The site considered here on pyridoxamine 5'-phosphate oxidase from Gammaproteobacteria is crowded with positive charge. Flexible lysines and arginines surround a few exposed hydrophobic side chains, so a binder must cover those nonpolar patches while leaving the charged groups paired or in water. All structures and binding outcomes described here are computed, and none has been measured.

Target sequence: MPKRMSISERESFLSEVQVGIVGIDEKKRSPRIVPLWYSFDPNIGITIIVKESSKKLKLLKLAMRFSICVQKATLPYKHVSVQGPIVDIRPCDDLIDLSKMVYRYMGDVAGTEYLNERSPEKSVVLVMKPEKWITADYT

Starting antibody Fv: VH: QVQLVQSGAEVKKPGASVKVSCKASGYTFTIYAINWVRQAPGQGLEWMGNIDPSSGTANYNEKFKNRVTMTRDTSTSTVYMELSSLRSEDTAVYYCARSLDKIFQYWGQGTLVTVSS VL: DIVMTQSPDSLAVSLGERATINCKSSQSLLDSEYGDNLVTWYQQKPGQPPKLLIYWADRLFSGVPDRFSGSGSGTDFTLTISSLQAEDVAVYYCQNTLKPPYTFGGGTKVEIK

Predicted starting complex, target first:
Amino acid sequence: MPKRMSISERESFLSEVQVGIVGIDEKKRSPRIVPLWYSFDPNIGITIIVKESSKKLKLLKLAMRFSICVQKATLPYKHVSVQGPIVDIRPCDDLIDLSKMVYRYMGDVAGTEYLNERSPEKSVVLVMKPEKWITADYT
Amino acid sequence: QVQLVQSGAEVKKPGASVKVSCKASGYTFTIYAINWVRQAPGQGLEWMGNIDPSSGTANYNEKFKNRVTMTRDTSTSTVYMELSSLRSEDTAVYYCARSLDKIFQYWGQGTLVTVSS
Amino acid sequence: DIVMTQSPDSLAVSLGERATINCKSSQSLLDSEYGDNLVTWYQQKPGQPPKLLIYWADRLFSGVPDRFSGSGSGTDFTLTISSLQAEDVAVYYCQNTLKPPYTFGGGTKVEIK
Repeated sequence: MPKRMSISERESFLSEVQVGIVGIDEKKRSPRIVPLWYSFDPNIGITIIVKESSKKLKLLKLAMRFSICVQKATLPYKHVSVQGPIVDIRPCDDLIDLSKMVYRYMGDVAGTEYLNERSPEKSVVLVMKPEKWITADYT
Repeated sequence: QVQLVQSGAEVKKPGASVKVSCKASGYTFTIYAINWVRQAPGQGLEWMGNIDPSSGTANYNEKFKNRVTMTRDTSTSTVYMELSSLRSEDTAVYYCARSLDKIFQYWGQGTLVTVSS
Repeated sequence: DIVMTQSPDSLAVSLGERATINCKSSQSLLDSEYGDNLVTWYQQKPGQPPKLLIYWADRLFSGVPDRFSGSGSGTDFTLTISSLQAEDVAVYYCQNTLKPPYTFGGGTKVEIK
């Protein structure tokens, strides 16, 4: 039987480096489900970065909320799902926003190589304020 | 709260120019396009063009291309529409509208421009 | 230019009854890459700017009452008010949002019978 996580446990879990599965409402269709890099800060919320030209961004701006599920893919299983309103949408700054996300997932060496070699593309930062949590710990 | 507040009504003579402002607030100005739409008295809606506030790039309805200029000032979160060589048939309410991918979600209150001798 | 033709020009409907407004485009408004029909519907009351109701032919904008619905595909589109309320007295416009110029229909005035 899984136990629910405490506030500190779910925040610690979200701070671990894991891919988030983001759900975006499409109205009259099943939600769009996409894997994305995310970051979490309890004072800011959940941050994602998407390409400016993407359909993901159109759907996010129309819905003004999203869900994210983060899971441990090995035994014992854990997952955290959280949803809430988007509270900030702004242009992505490569030096401030993108680099932090890249270093979080790839580390310093691979991250620096990625940033130096990537093609310039306009991206957008979206921040979600956590509103509703669903957690499970099968430890 | 998203708001678009336009400049006040104008009375102009034929051959003059008018410049209407649209001040945006309540959102990040540079990530949504602003469109201009006009409506002559008792008539329907007519799209005039749009501007991308981040680049300042404008796209105009060909009908107005030689007479209309759209600009923006990112420091004041304001867009401008200037229509030159005014004629009496340019008498209309001019609206600005914030769009997401050509979906005009929020509209200004409108600016009446009257062109008369 | 894509021509948007609305019918009827005016419509009188009893309170609580259904109102149906049609919009026909001179070209298909299907965005074949993403599969959405790029038609938008607006409501305009006297002395007010237009107000967004429906986007992509059948998506209800946030805060719009669910008595409003949109349907159609290709070149033929419909706005339906399932149970007309007094506050629904207005002029309704469809708009091509597929390619510029983003033309509007001529409008349909809805009145209480």

Numbering runs sequentially along each chain, and binder residues are marked heavy or light. The starting design is the current lead until a variant displaces it.

## Variant 1

Heavy T28V/I31W/D101E is combined with light F61A. Heavy T28 hydrogen-bonds to the backbone of target I89, heavy I31 rests on target I89 and P91, heavy D101 pairs with target K58, and light F61 grazes target K27.

The modelled interface deteriorates, and the edits are dropped. The variant cannot be placed reliably on the target. Loss of the threonine hydroxyl or crowding by tryptophan may contribute.

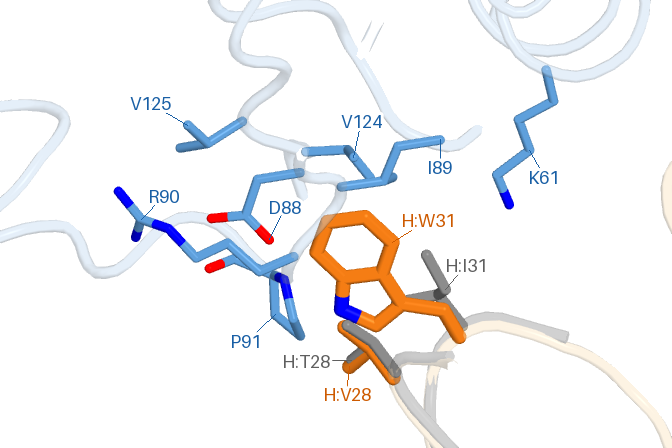
Heavy I31W/T28V overlaid on the earlier pose near target K61, I89 and P91, with old side chains gray, new ones orange and target residues blue. The close-ups each come from a single predicted structure, whose polar contacts are dashed; the text goes by what most predictions agree on, which may be fewer bonds.

## Variant 2

Heavy I31M replaces the isoleucine that lies against target I89 and P91 and whose backbone hydrogen-bonds to target K61.

This improves the modelled interface, and the variant becomes the current lead. Methionine keeps those contacts and also reaches target R90 and V124, while light R59 gains contact with target K28. A longer, unbranched side chain probably follows the strand surface more closely.

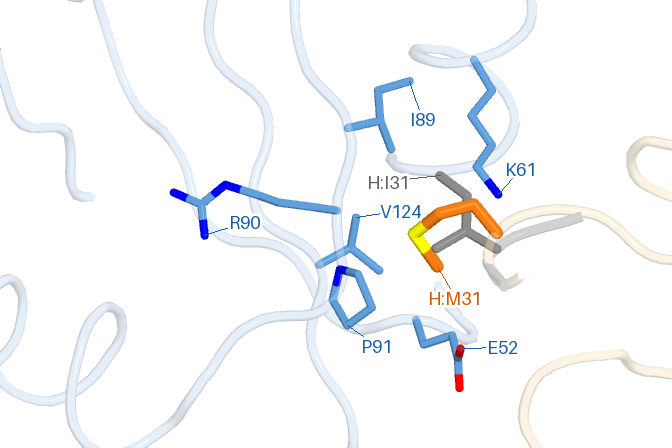
Heavy I31M beside target K61, I89, R90, P91 and V124.

## Variant 3

Heavy L100A accompanies light Y55T/W56R/R59W. The first three original residues all contact target L62, while light R59 hydrogen-bonds to the backbone of target E26 and K27.

The modelled interface deteriorates sharply, leaving the current lead in place. No dependable pose emerges. The edits plausibly strip hydrophobic cover from target L62 and put an arginine among the helix's lysines.

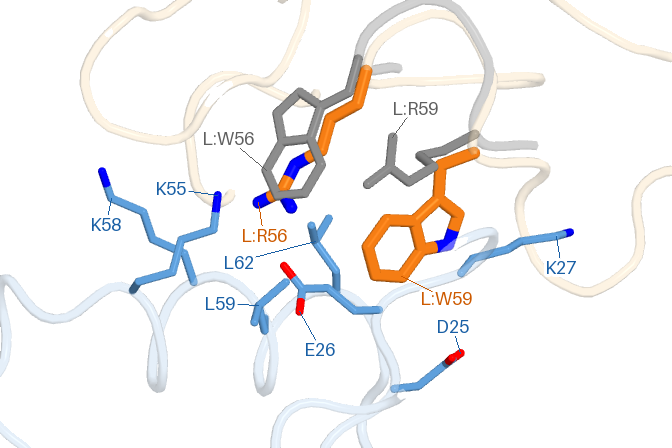
Light R59W/W56R with target E26, K27, K55, L59 and L62.

## Variant 4

Heavy T28N/T30V/M31D comes with light R59Y. The original heavy residues face target I89 to P91, with heavy T30 only brushing the proline, and light R59 holds the target loop at E26 to K28.

A large deterioration follows, and the set is discarded. The binding geometry is uncertain, but aspartate seems a poor substitute for methionine on a mostly nonpolar patch.

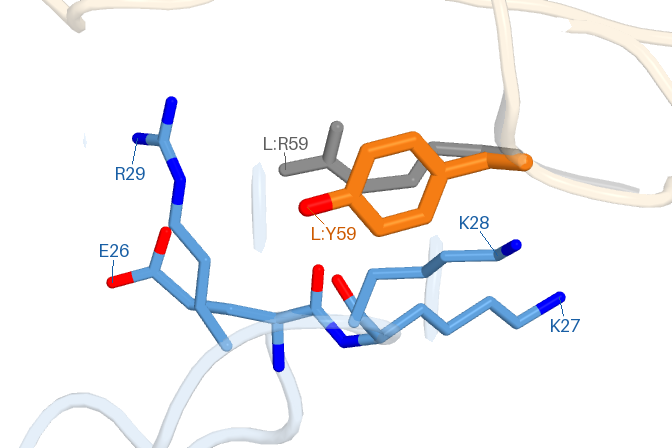
Light R59Y superimposed on the earlier pose beside target E26, K27, K28 and R29.

## Variant 5

Light L60Q changes a residue that hydrogen-bonds to target K27 through its backbone.

The modelled interface is essentially unchanged, so the current lead stays. Glutamine makes the same bond, as expected for a contact that does not use the side chain.

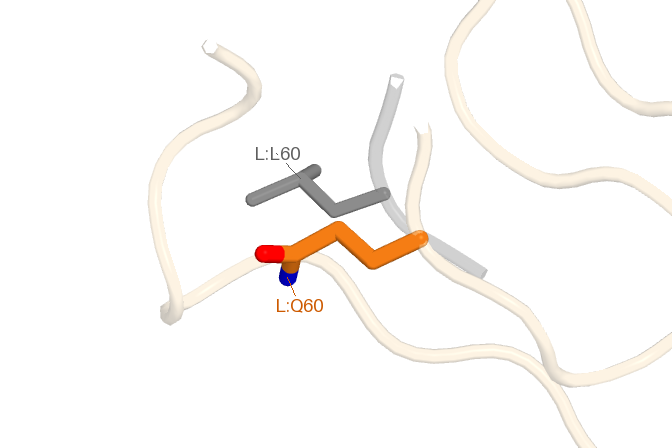
Light L60Q, with no target residue near enough to draw.

## Variant 6

Heavy Y32N and light Y55F replace tyrosines that lean on target K61 and L62, respectively.

Together they make the modelled interface much worse, and neither is kept. Without a trustworthy pose, the loss could reflect the missing ring beside target K61, the missing hydroxyl in the light framework, or both.

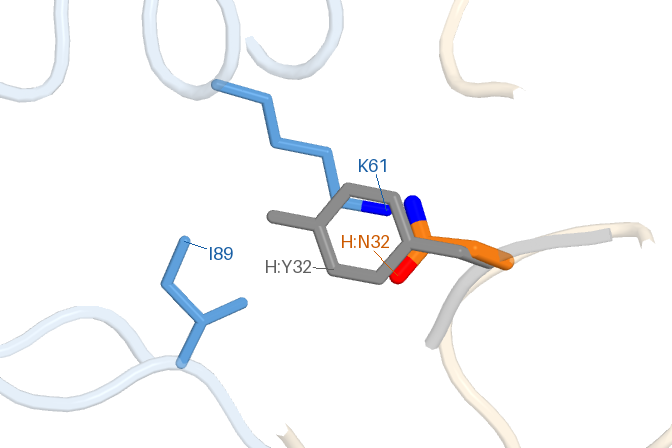
Heavy Y32N overlaid on the earlier pose near target K61 and I89.

## Variant 7

Heavy M31W/L100Q is paired with light D58N/R59D. Heavy M31 covers the strand patch, heavy L100 meets target K61 and L62, and both light residues touch the loop around target K28.

The modelled interface deteriorates severely, and the current lead stands. New contacts cannot be assigned. Any benefit from an acid near the basic loop may be outweighed by disturbed packing at the heavy positions.

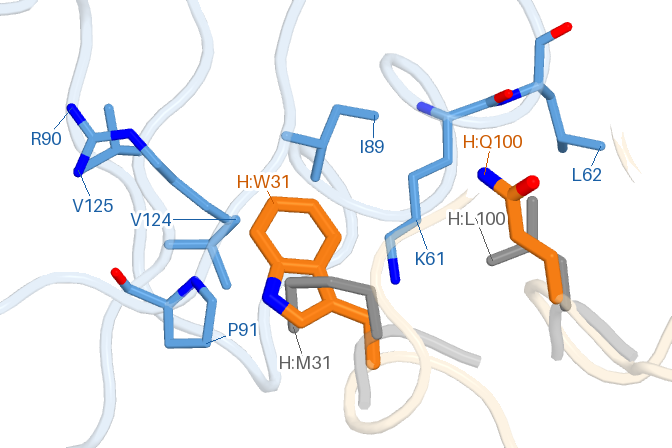
Heavy M31W/L100Q placed on the earlier pose with target K61, L62, I89 and P91.

## Variant 8

Heavy L100V/I103F joins light Y34R/D36L. Heavy L100 contacts target K61 and L62, and heavy I103 skims the latter. Light Y34 and D36 both engage target R29 and K55, the aspartate through salt bridges.

The result is a far poorer modelled interface with no settled pose, and the set is dropped. Removing an acid and adding an arginine beside basic target residues is a likely cost, though the heavy edits may also matter.

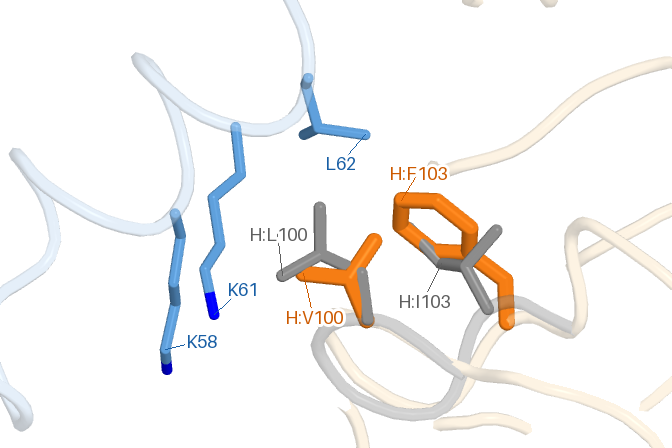
Heavy L100V/I103F overlaid on the earlier pose beside target K58, K61 and L62.

## Variant 9

Heavy T30I and light D36E alter a threonine at the edge of target P91 and the aspartate bridging target R29 and K55.

The modelled interface deteriorates, so the current lead is retained. Heavy I30 now lies against target P91. Light E36 keeps the bridge to target K55 but sits near target E26 and gives up target R29, which pairs with light D58. Heavy D101 loses its bridge to target K58. This reshuffling of charges may cost more than the new packing returns.

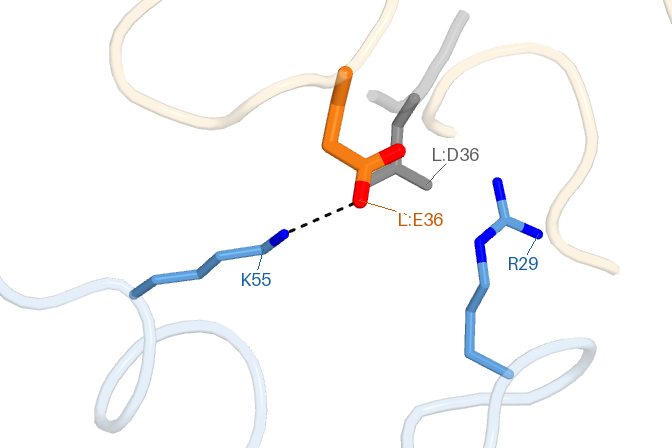
Light D36E with target R29 and K55.

## Variant 10

Light Y34W/Y55D replaces the tyrosine that contacts target R29 and K55 and the one covering target L62.

The modelled interface worsens greatly, and both edits are set aside. No reliable placement is found. A carboxylate against leucine is probably unfavorable, and the larger tryptophan may also fit badly.

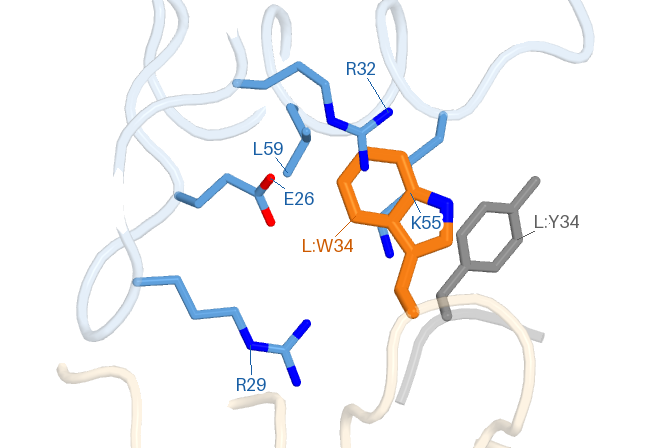
Light Y34W superimposed on the earlier pose near target E26, R29, K55 and L59.

## Variant 11

Heavy Q105D edits a glutamine in glancing contact with target L62.

The modelled interface holds about level, and the current lead is unchanged. Aspartate makes no lasting target contact, and light R59 lets go of target K27. Heavy position 105 appears peripheral.

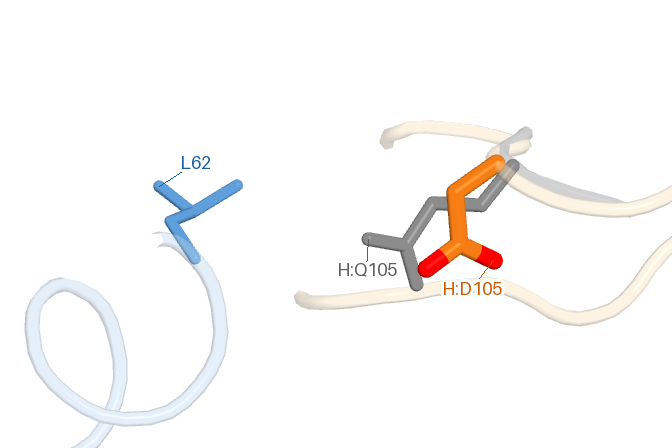
Heavy Q105D near target L62.

## Variant 12

Heavy T28M/L100K is combined with light G35E/D58Y. Heavy T28 bonds to the backbone of target I89, and heavy L100 touches target K61 and L62. The light G35 backbone bonds to target R29, and light D58 rests against target K28.

A steep deterioration of the modelled interface rules the set out. The pose is unresolved, but methionine cannot replace the threonine's hydrogen bond, and lysine beside target K61 invites repulsion.

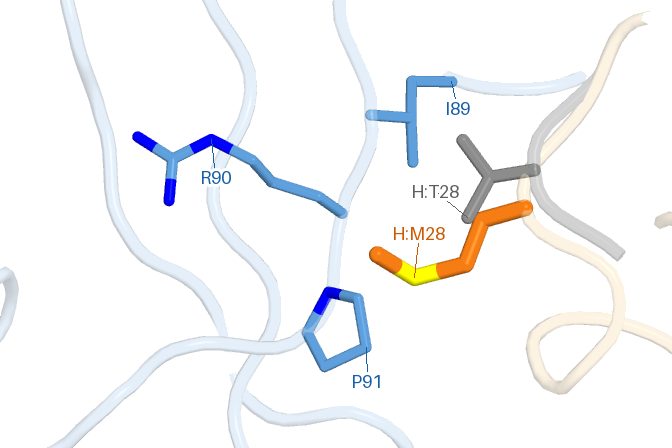
Heavy T28M placed on the earlier pose with target I89, R90 and P91.

## Variant 13

Heavy T30I/L100V changes the threonine that brushes target P91 and the leucine on target K61 and L62.

The modelled interface improves greatly, making this the current lead. Heavy I30 settles against target P91, heavy V100 keeps the leucine's partners, and heavy I103 closes onto target L62. Isoleucine likely adds nonpolar contact, while the shorter valine may let its loop sit closer. Neither edit is tested alone, and each appears earlier in an unfavorable combination, so the credit cannot be divided.

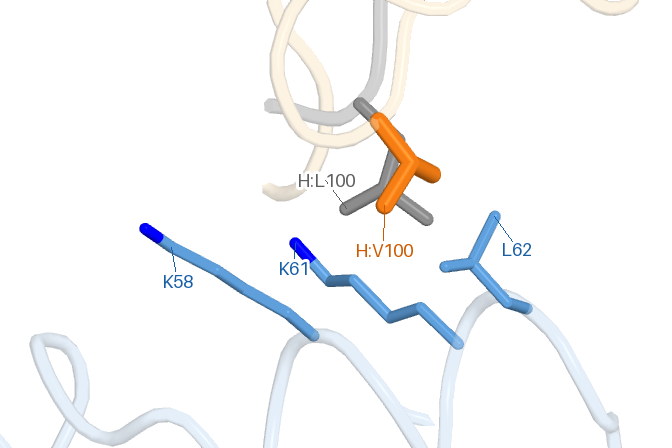
Heavy L100V beside target K58, K61 and L62.

## Variant 14

Heavy Q105D and light L60Q now come together. Heavy Q105 grazes target K61 and L62, and the light L60 backbone bonds to target K27.

The modelled interface improves, and both edits enter the current lead. Heavy D105 has no stable target partner, and light Q60 only skims target K27. Elsewhere, light D58 and R59 form salt bridges with target R29 and E26, respectively, and light W56 contacts target K55. Light Y34, G35 and D36 lose their bonds to target R29.

Each edit was neutral alone in the previous lead, and their own contacts do not explain the gain. An indirect shift in charge pairing is one possibility.

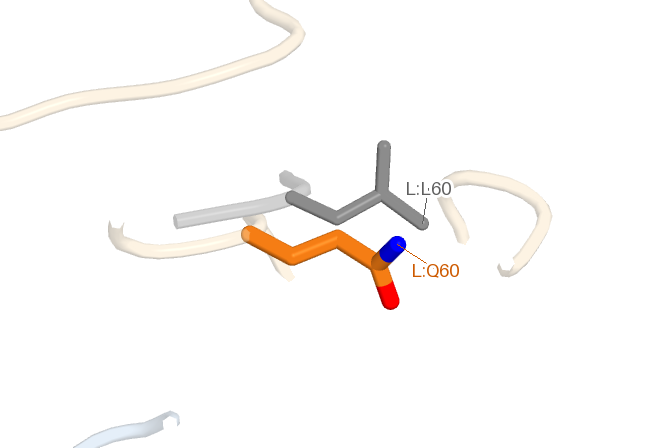
Light L60Q, with no target residue within drawing distance.

## Variant 15

Heavy A33G accompanies light Y34L/D36E/T97S. Light Y34 lies against target K55 and light D36 pairs with its charge, while the other two positions have no persistent target contact.

The modelled interface improves, and the whole set is carried forward. Light L34 lies along target K55 and K58 and hydrogen-bonds to the former through its backbone. Light E36 both packs and pairs with target K55, though it is close to target E26. Light W56 gains contact with target K58 as heavy D101 loses its salt bridge there. Heavy G33 and light S97 still make no steady contact.

Better cover of the lysines' carbon stems may explain the gain. Unlike in variant 9, light D36 has no bridge to target R29 left to lose, which could make glutamate easier to accept.

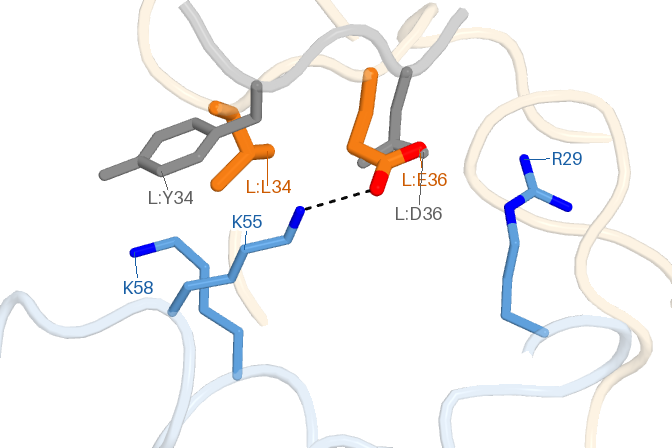
Light Y34L/D36E with target R29, K55 and K58.

## What the predictions favor

Variant 15 is the best design overall, with a confidently modelled interface far better than the starting one. It carries heavy T30I/I31M/A33G/L100V/Q105D and light Y34L/D36E/L60Q/T97S.

Final sequence: VH: QVQLVQSGAEVKKPGASVKVSCKASGYTFIMYGINWVRQAPGQGLEWMGNIDPSSGTANYNEKFKNRVTMTRDTSTSTVYMELSSLRSEDTAVYYCARSVDKIFDYWGQGTLVTVSS VL: DIVMTQSPDSLAVSLGERATINCKSSQSLLDSELGENLVTWYQQKPGQPPKLLIYWADRQFSGVPDRFSGSGSGTDFTLTISSLQAEDVAVYYCQNSLKPPYTFGGGTKVEIK

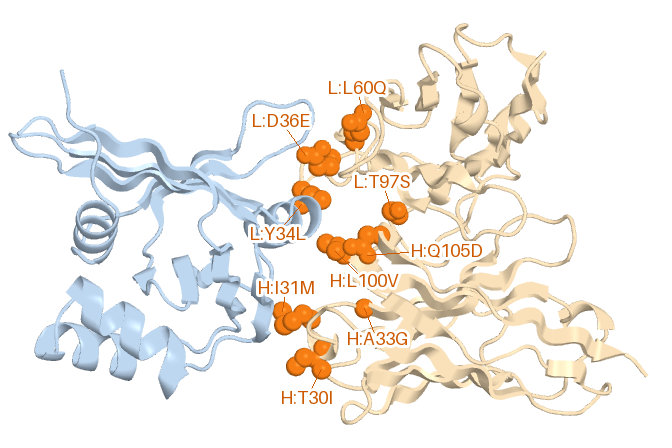
The whole final complex, with the target pale blue, the binder pale orange and side chains that differ from the start as orange spheres.

On the target strands, the predictions favor moderately sized nonpolar side chains: heavy M31 across target I89, R90, P91 and V124, and heavy I30 on the proline, with heavy T28 bonding to the target backbone. Only the methionine's benefit is shown in isolation.

Along the target helix from K55 to L62, they favor aliphatic residues at heavy 100 and 103 and light 34, with aromatics at heavy 32 and light 55 and 56. These cover leucines and lysine stems. Charge belongs where it has a partner: acids at light 36 and 58 for target K55 and R29, and light R59 for target E26.

The changes to avoid are less certain, because every setback involves several edits. The pattern argues against tryptophan or aspartate at heavy 31, polar or very small residues at heavy 100, added positive charge facing the helix, and replacement of heavy T28, light Y55 or light R59.